Mutating a nanobody against a YlxR family protein

Target, a YlxR family protein from Actinomycetes: MVSPNRSRKGSARAQPVRTCIGCRDRVTPSELIRIVAVVSGSAVTAVPDPRRSAPGRGAHLHPSLACLELAVRRKAFTRALRVEGQIELAAVKAYLGDPEGSLTSPPDQVSSTTTSPPGGAHR

Starting nanobody, numbered sequentially along the chain: EVQLVESGGGVVQPGGSLRLSCAASGSFSDIIVSAWYRQAPGKQRELVALIDFLGRTASADSVKGRFTISRVNAKDTVYLQMNSLRPEDTALYYCYMILYPGDPLVAYWGQGTLVTVSS

Computed backbone of the complex, before any changes:
């Protein structure tokens, strides 16, 4: 049997694919960050899940501010994470900050524990 | 069980400084997010500042340039340096951490530490 190699129709033999909730591209999970909602009382916080081990619904996002903005505009976090009300996105914004430029911190923030993020860290 | 213990609150005059600290104790591994929230009387609790496991930070516009969050990686402790304090900064300040106490990612709150800015 010879199948054309146009679109993925087979089993997920190597790795599953995930859709970025921002740009909607289908890519391997290694290109995306997994984000989960953590609920504590009335606080609902979207956070990165680097172990990919937190239970419940996860959302996947390219680690770029462009994809974050698309996801916010489309209200994709509420839908993907199946939560109601306001979701605090500050942790996701911080994670995506430098090299993409976090706008909620001073521009000259100097981390005493890390160099600048890898992409934009030539300074 | 994981517990967060805040300290450093108190009474200070306008323009003064305080440094809050919060230490996590118990059995856990990676702290993914550490943050300070505050709640003034009659107000909703609001995020003040946050630091993630890569050392990246965010802060509320109302405190930008005045408050700095930091942490010491070898000690599970987060700090909030508060400078140029104003009466509107008067609030109960809560430490908030999201971490792995095992496989699940769980949020924890401190008991709160009171900051009063008055002349």
């Amino acid at each position: 049997m010879v199948s054309p190699n146009r679109s993925r129709k087979g089993s997920a033999r190597a790795q599953p694919v995930r859709t970025c909730i921002g740009c909607r591209d289908r890519v391997t999970p290694s290109e995306l960050i997994r984000i989960v909602a953590v609920v504590s009382g009335s606080a609902v916080t979207a956070v990165p899940d680097p172990r990919r081990s937190a239970p419940g619904r996860g959302a996947h996002l390219h680690p770029s501010l462009a994809c974050l903005e698309l996801a916010v505009r489309r209200k994709a976090f509420t839908r993907a994470l199946r939560v109601e009300g306001q979701i605090e996105l500050a942790a996701v914004k911080a994670y995506l900050g430098d090299p993409e430029g976090s706008l909620t911190s001073p521009p000259d923030q100097v981390s005493s524990t890390t160099t600048s993020p890898p992409g934009g860290a030539h300074r | 069980e994981v517990q967060l213990v805040e300290s450093g609150g108190g009474v200070v005059q306008p323009g003064g400084s305080l440094r809050l600290s919060c230490a996590a104790s118990g059995s856990f591994s990676d702290i993914i997010v550490s943050a300070w929230y505050r709640q003034a009387p009659g107000k909703q609790r609001e995020l003040v500042a946050l630091i993630d496991f890569l050392g990246r930070t965010a802060s509320a516009d109302s405190v930008k340039g005045r408050f700095t969050i930091s942490r010491v990686n070898a000690k599970d402790t987060v700090y909030l340096q508060m400078n140029s304090l104003r009466p509107e900064d008067t609030a109960l300040y809560y430490c908030y951490m999201i971490l792995y106490p095992g496989d699940p990612l769980v949020a924890y709150w401190g008991q709160g530490t009171l900051v009063t800015v008055s002349s």

All structures and effects here come from computer modelling, and real binding may differ.

Step 1. Binder A58, in CDR2, grazes target A90 and A94. What does A58N do? Prediction: The modelled interaction is about as strong as before, so the starting design remains the current lead. The pose shifts and asparagine rests against target A90, with no evident benefit.

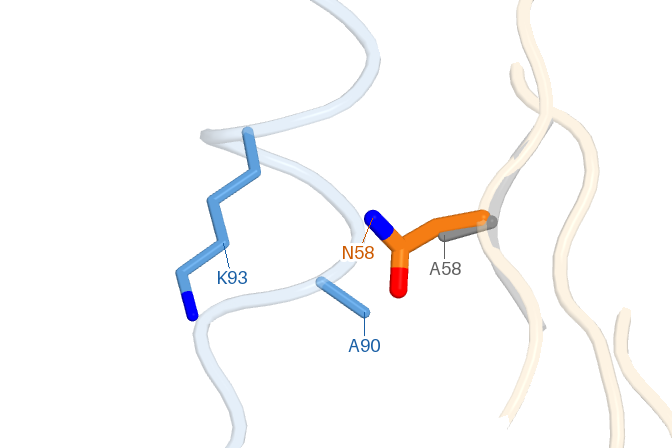
A58N near target A90 and K93, with the old side chain gray, the new one orange and target residues blue. In every panel, a dashed line is a polar contact in that particular model; only those that persist from model to model count as bonds in the text.

Step 2. In CDR1, I32 lies against target P50. What happens with I32L? Prediction: Predicted affinity decreases, and the mutation is dropped. Leucine also meets target P50, so the contacts do not explain the loss.

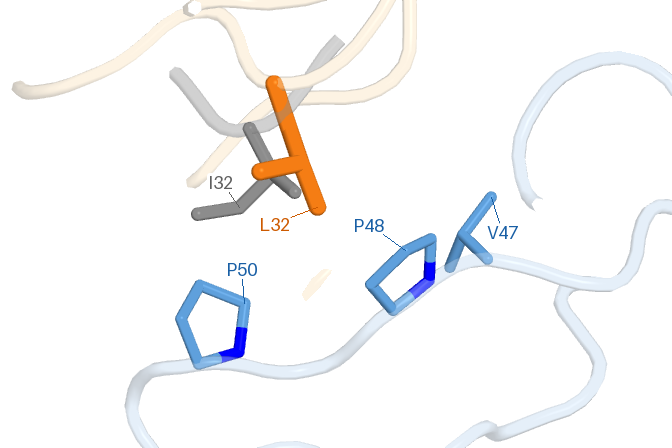
I32L beside target V47, P48 and P50.

Step 3. R56, in CDR2, leans on target A94 and Y95 and hydrogen-bonds to the Y95 backbone. How does R56G fare? Prediction: The variant is predicted to bind more tightly and becomes the current lead. Glycine only brushes target A94, while binder I32 gains contact with target V47. Removing the long side chain may let the binder settle more comfortably.

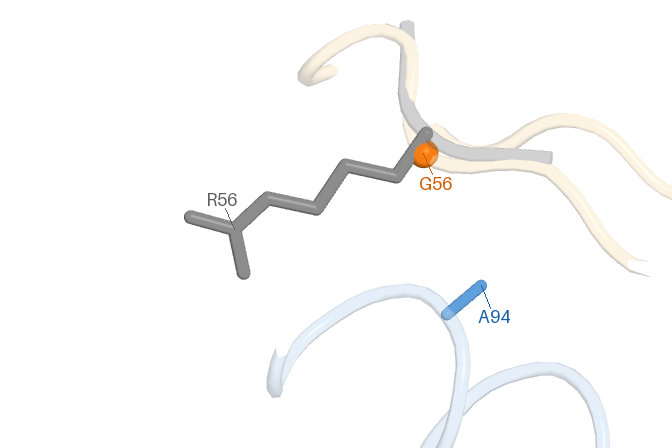
R56G near target A94.

Step 4. F53, in CDR2, sits against target P50 and Y95. What follows from F53M? Prediction: The modelled interaction gets much weaker, and phenylalanine stays. Methionine reaches the same two residues, while binder V33 replaces I32 against target V47. A flat, rigid ring probably fits the proline and tyrosine better than a flexible chain does.

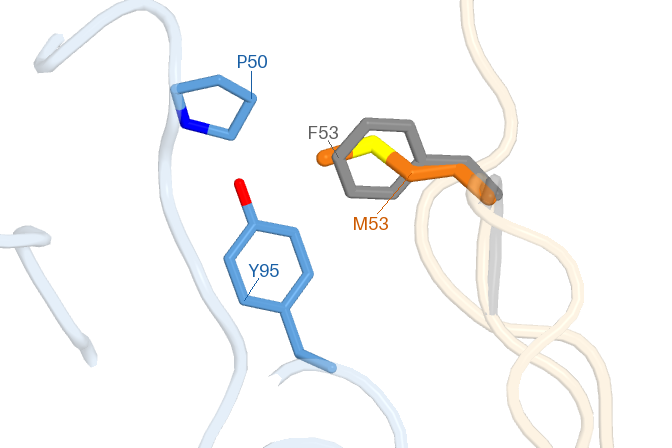
F53M with target P50 and Y95.

Step 5. L50, in CDR2, covers target A90 and A91. What is the effect of L50D? Prediction: Predicted affinity decreases sharply, and the mutation is discarded. No reliable pose emerges, plausibly because burying a charge against two helical alanines is costly.

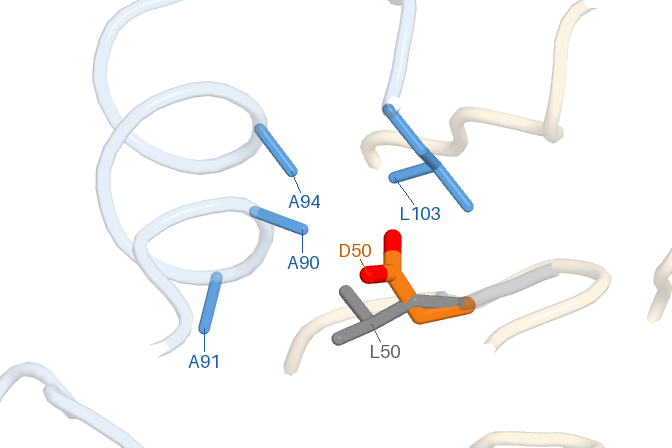
L50D overlaid on the lead's pose, near target A90, A91 and A94.

Step 6. What about L50S, at that same contact with target A90 and A91? Prediction: This variant is also predicted to bind much more weakly, so leucine stays. The model again cannot place the binder with confidence. Serine is uncharged, which suggests that losing leucine's nonpolar bulk is harmful in itself.

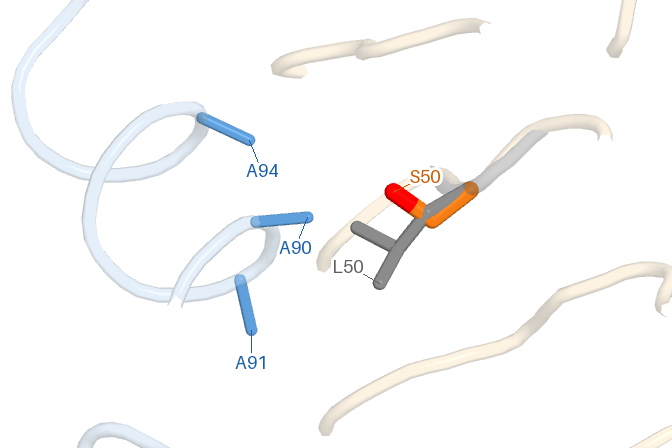
L50S overlaid on the lead's pose, near target A90, A91 and A94.

Step 7. In CDR2, L54 touches target Y95 and G56 skims A94. In CDR3, Y96 hydrogen-bonds to target T45, and I98 nestles against V38, T45 and V47. What does L54F+G56D+Y96M+I98N do? Prediction: The modelled interaction gets far weaker, and the set is dropped. There is no dependable pose. Asparagine may suit the valine-rich strand surface poorly, but the four effects cannot be separated.

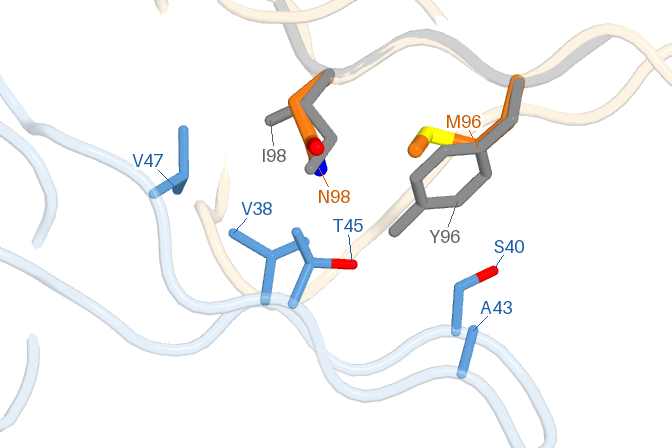
I98N and Y96M overlaid on the lead's pose, near target V38, T45 and V47.

Step 8. Binder S29 hydrogen-bonds to target R51, while binder D52 touches target A94 and bonds to the Y95 backbone. In CDR3, L105 lightly meets target V36, V38, V47, P48 and A54, and A107 grazes V38 and S40. How does S29D+D52A+L105M+A107L fare? Prediction: Predicted affinity decreases greatly, leaving the current lead in place. In a shifted pose, D29 forms a salt bridge with target R51, M105 meets target V47, D49 and A54, and L107 meets target V38. However, A52 loses the backbone bond, and the binder's L47 and Y96 lose their contacts with target E88 and T45. The losses may outweigh the gains.

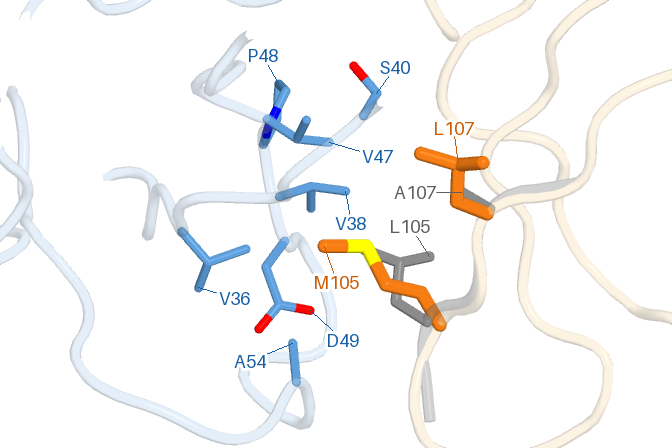
L105M and A107L near target V38, V47, D49 and A54.

Step 9. Binder Y96 bonds to target T45, and binder Y100 hydrogen-bonds to target D49 while lying along R51. Binder S59 just reaches target G101 and L103, and binder V106 grazes target V38. What comes of S59T+Y96F+Y100L+V106S? Prediction: The variant is predicted to bind far more weakly and is set aside. Its pose is uncertain. Leucine cannot supply Y100's hydrogen bond, a possible cause that is not tested alone.

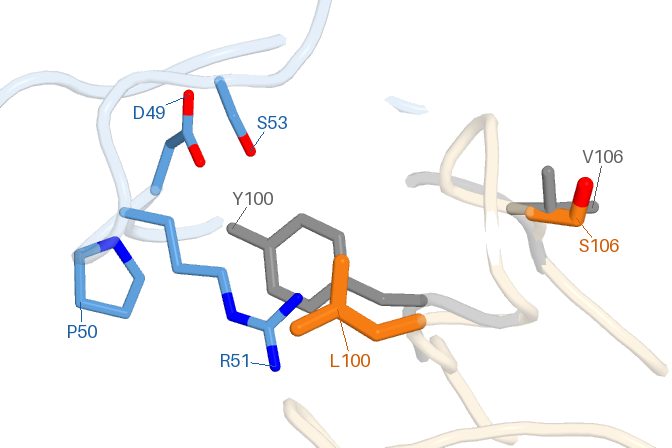
Y100L and V106S overlaid on the lead's pose, near target D49, P50 and R51.

Step 10. Binder L50 and F53 contact target A90, A91, P50 and Y95. Binder S59 brushes target G101 and L103, and binder L105 skims the target strands and A54. What does L50P+F53R+S59A+L105F do? Prediction: The modelled interaction gets much weaker, and none of these is kept. The binder docks differently, with its P50 on target A66 and L70, its R53 salt-bridged to target D25 and its F105 on target P63. Replacing two nonpolar CDR2 anchors may have undone the original fit.

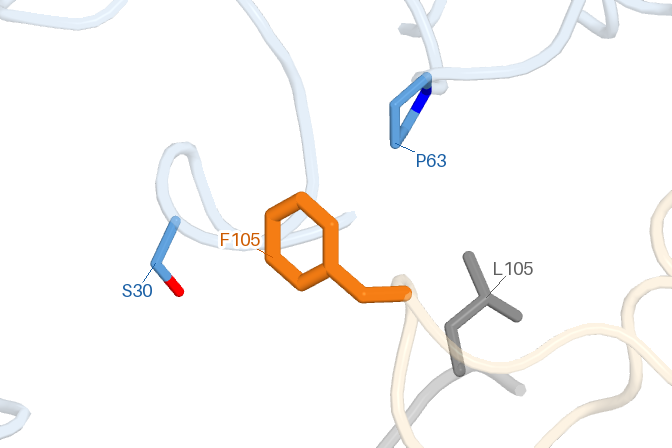
L105F with target S30 and P63.

Step 11. In CDR1, D30 forms a salt bridge with target R51. Binder L50 covers target A90 and A91, F53 meets target P50 and Y95, and Y96 bonds to target T45. What happens with D30R+L50I+F53L+Y96R? Prediction: Predicted affinity decreases steeply, and the current lead stands. No convincing pose is found. R30 could repel target R51, and position 53 loses its ring, though no single cause is isolated.

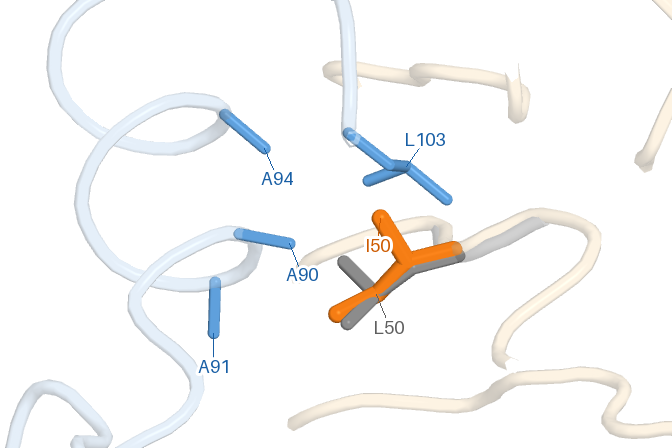
L50I overlaid on the lead's pose, near target A90, A91 and A94.

Step 12. Binder Y96 hydrogen-bonds to target T45. What does Y96F do alone? Prediction: Predicted affinity hardly changes, and the mutation is not adopted. The pose shifts, phenylalanine only grazes target T45, and binder I32 leaves target V47. The hydroxyl therefore seems dispensable, and its removal alone is unlikely to explain step 9.

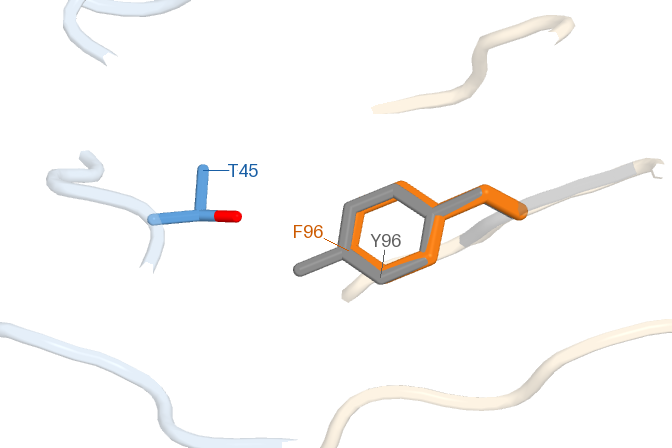
Y96F beside target T45.

Step 13. In the current lead, binder A58 rests on target L103. How does A58V fare? Prediction: The modelled interaction gets stronger, making this the current lead. Valine sits against target A90, K93 and A94. Its compact, nonpolar branches probably fill the space beside this helix better than alanine or the polar asparagine of step 1.

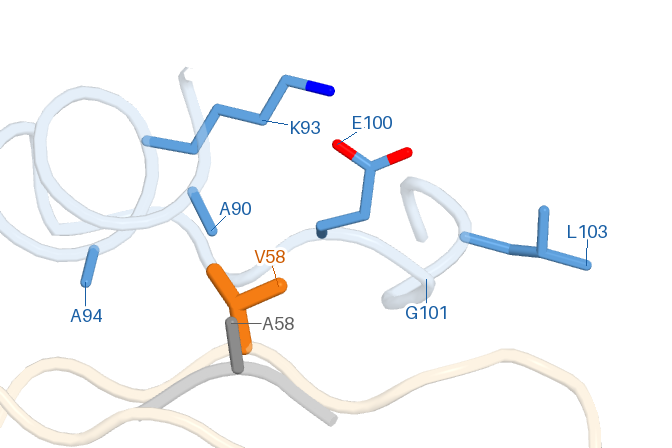
A58V among target A90, K93, A94 and L103.

Step 14. Binder D52 touches target A94 and bonds to the Y95 backbone. In CDR3, D103 bonds through its backbone to target S53, P104 meets target P55, and L105 meets target D49 and A54. What follows from D52E+D103K+P104S+L105W? Prediction: The variant is predicted to bind much more weakly and goes no further. Without a trustworthy pose the cause is unclear, but tryptophan may crowd the target loop, and lysine brings positive charge near its arginines.

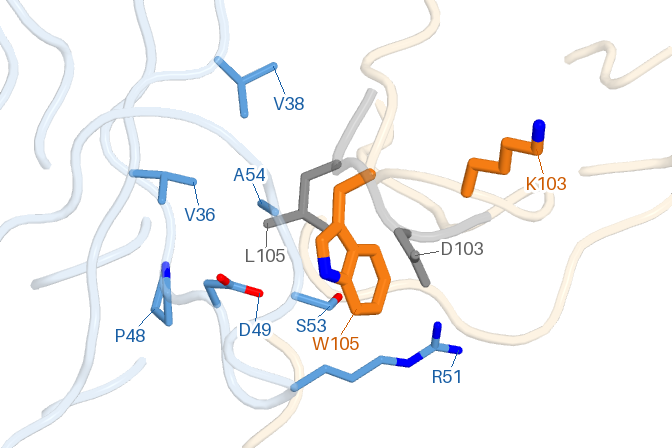
L105W and D103K overlaid on the lead's pose, near target D49, R51, S53 and A54.

Step 15. Binder D30 pairs with target R51. What is the effect of D30E? Prediction: The modelled interaction stays about level, and the current lead is unchanged. Glutamate keeps the salt bridge, suggesting that either acid serves. Binder Y100 gains contact with target P50, while binder G102 loses its backbone bond to target R51.

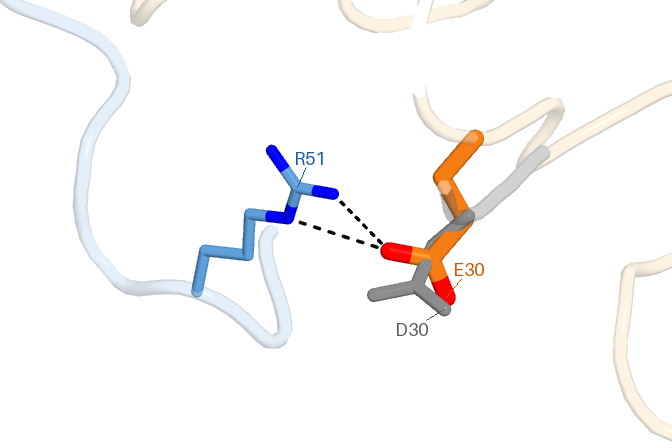
D30E beside target R51.

Step 16. Binder D30 pairs with target R51, L54 touches target Y95, and P104 meets target P55, while binder P101 has no lasting contact. What does D30E+L54R+P101K+P104A do? Prediction: Predicted affinity increases, and this becomes the current lead. The pose shifts, and R54 both lies against target Y95 and hydrogen-bonds to its backbone. E30 and A104 keep their predecessors' partners, and K101 stays free. Binder D103 gains a backbone bond with target A54, while binder I32 loses target V47. The new hydrogen bonds may help, but no mutation can take sole credit, and D30E alone made little difference.

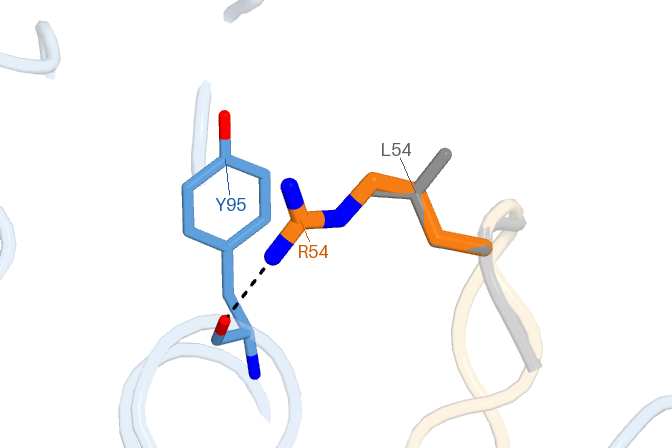
L54R beside target Y95.

The best design overall carries D30E+L54R+R56G+A58V+P101K+P104A. It has a confidently modelled interface and is predicted to bind far more tightly than the starting nanobody.

Final sequence: EVQLVESGGGVVQPGGSLRLSCAASGSFSEIIVSAWYRQAPGKQRELVALIDFRGGTVSADSVKGRFTISRVNAKDTVYLQMNSLRPEDTALYYCYMILYKGDALVAYWGQGTLVTVSS

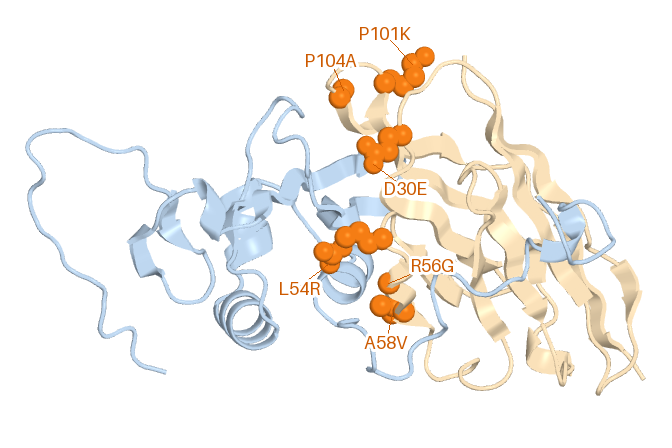
The final complex, with the target pale blue, the binder pale orange and side chains that differ from the start as orange spheres.

What does this target want from a binder? The predictions favor nonpolar CDR2 side chains along the target's A90 to Y95 helix: leucine at 50, valine at 58 and a phenylalanine ring at 53, which also meets target P50. They favor glycine over arginine at binder 56, and isoleucine over leucine at 32.

Other preferences rest on contacts and combined mutations, so they are less certain. The target's D49 to P55 loop is held by an acid at binder 30, tyrosine at 100 and the CDR3 backbone. Binder I98 covers the target's strand valines, while binder D52 and R54 bond to the target Y95 backbone. Binder 96 accepts tyrosine or phenylalanine.

The predictions argue most clearly against a small polar or acidic residue at binder 50 and against giving up the ring at 53.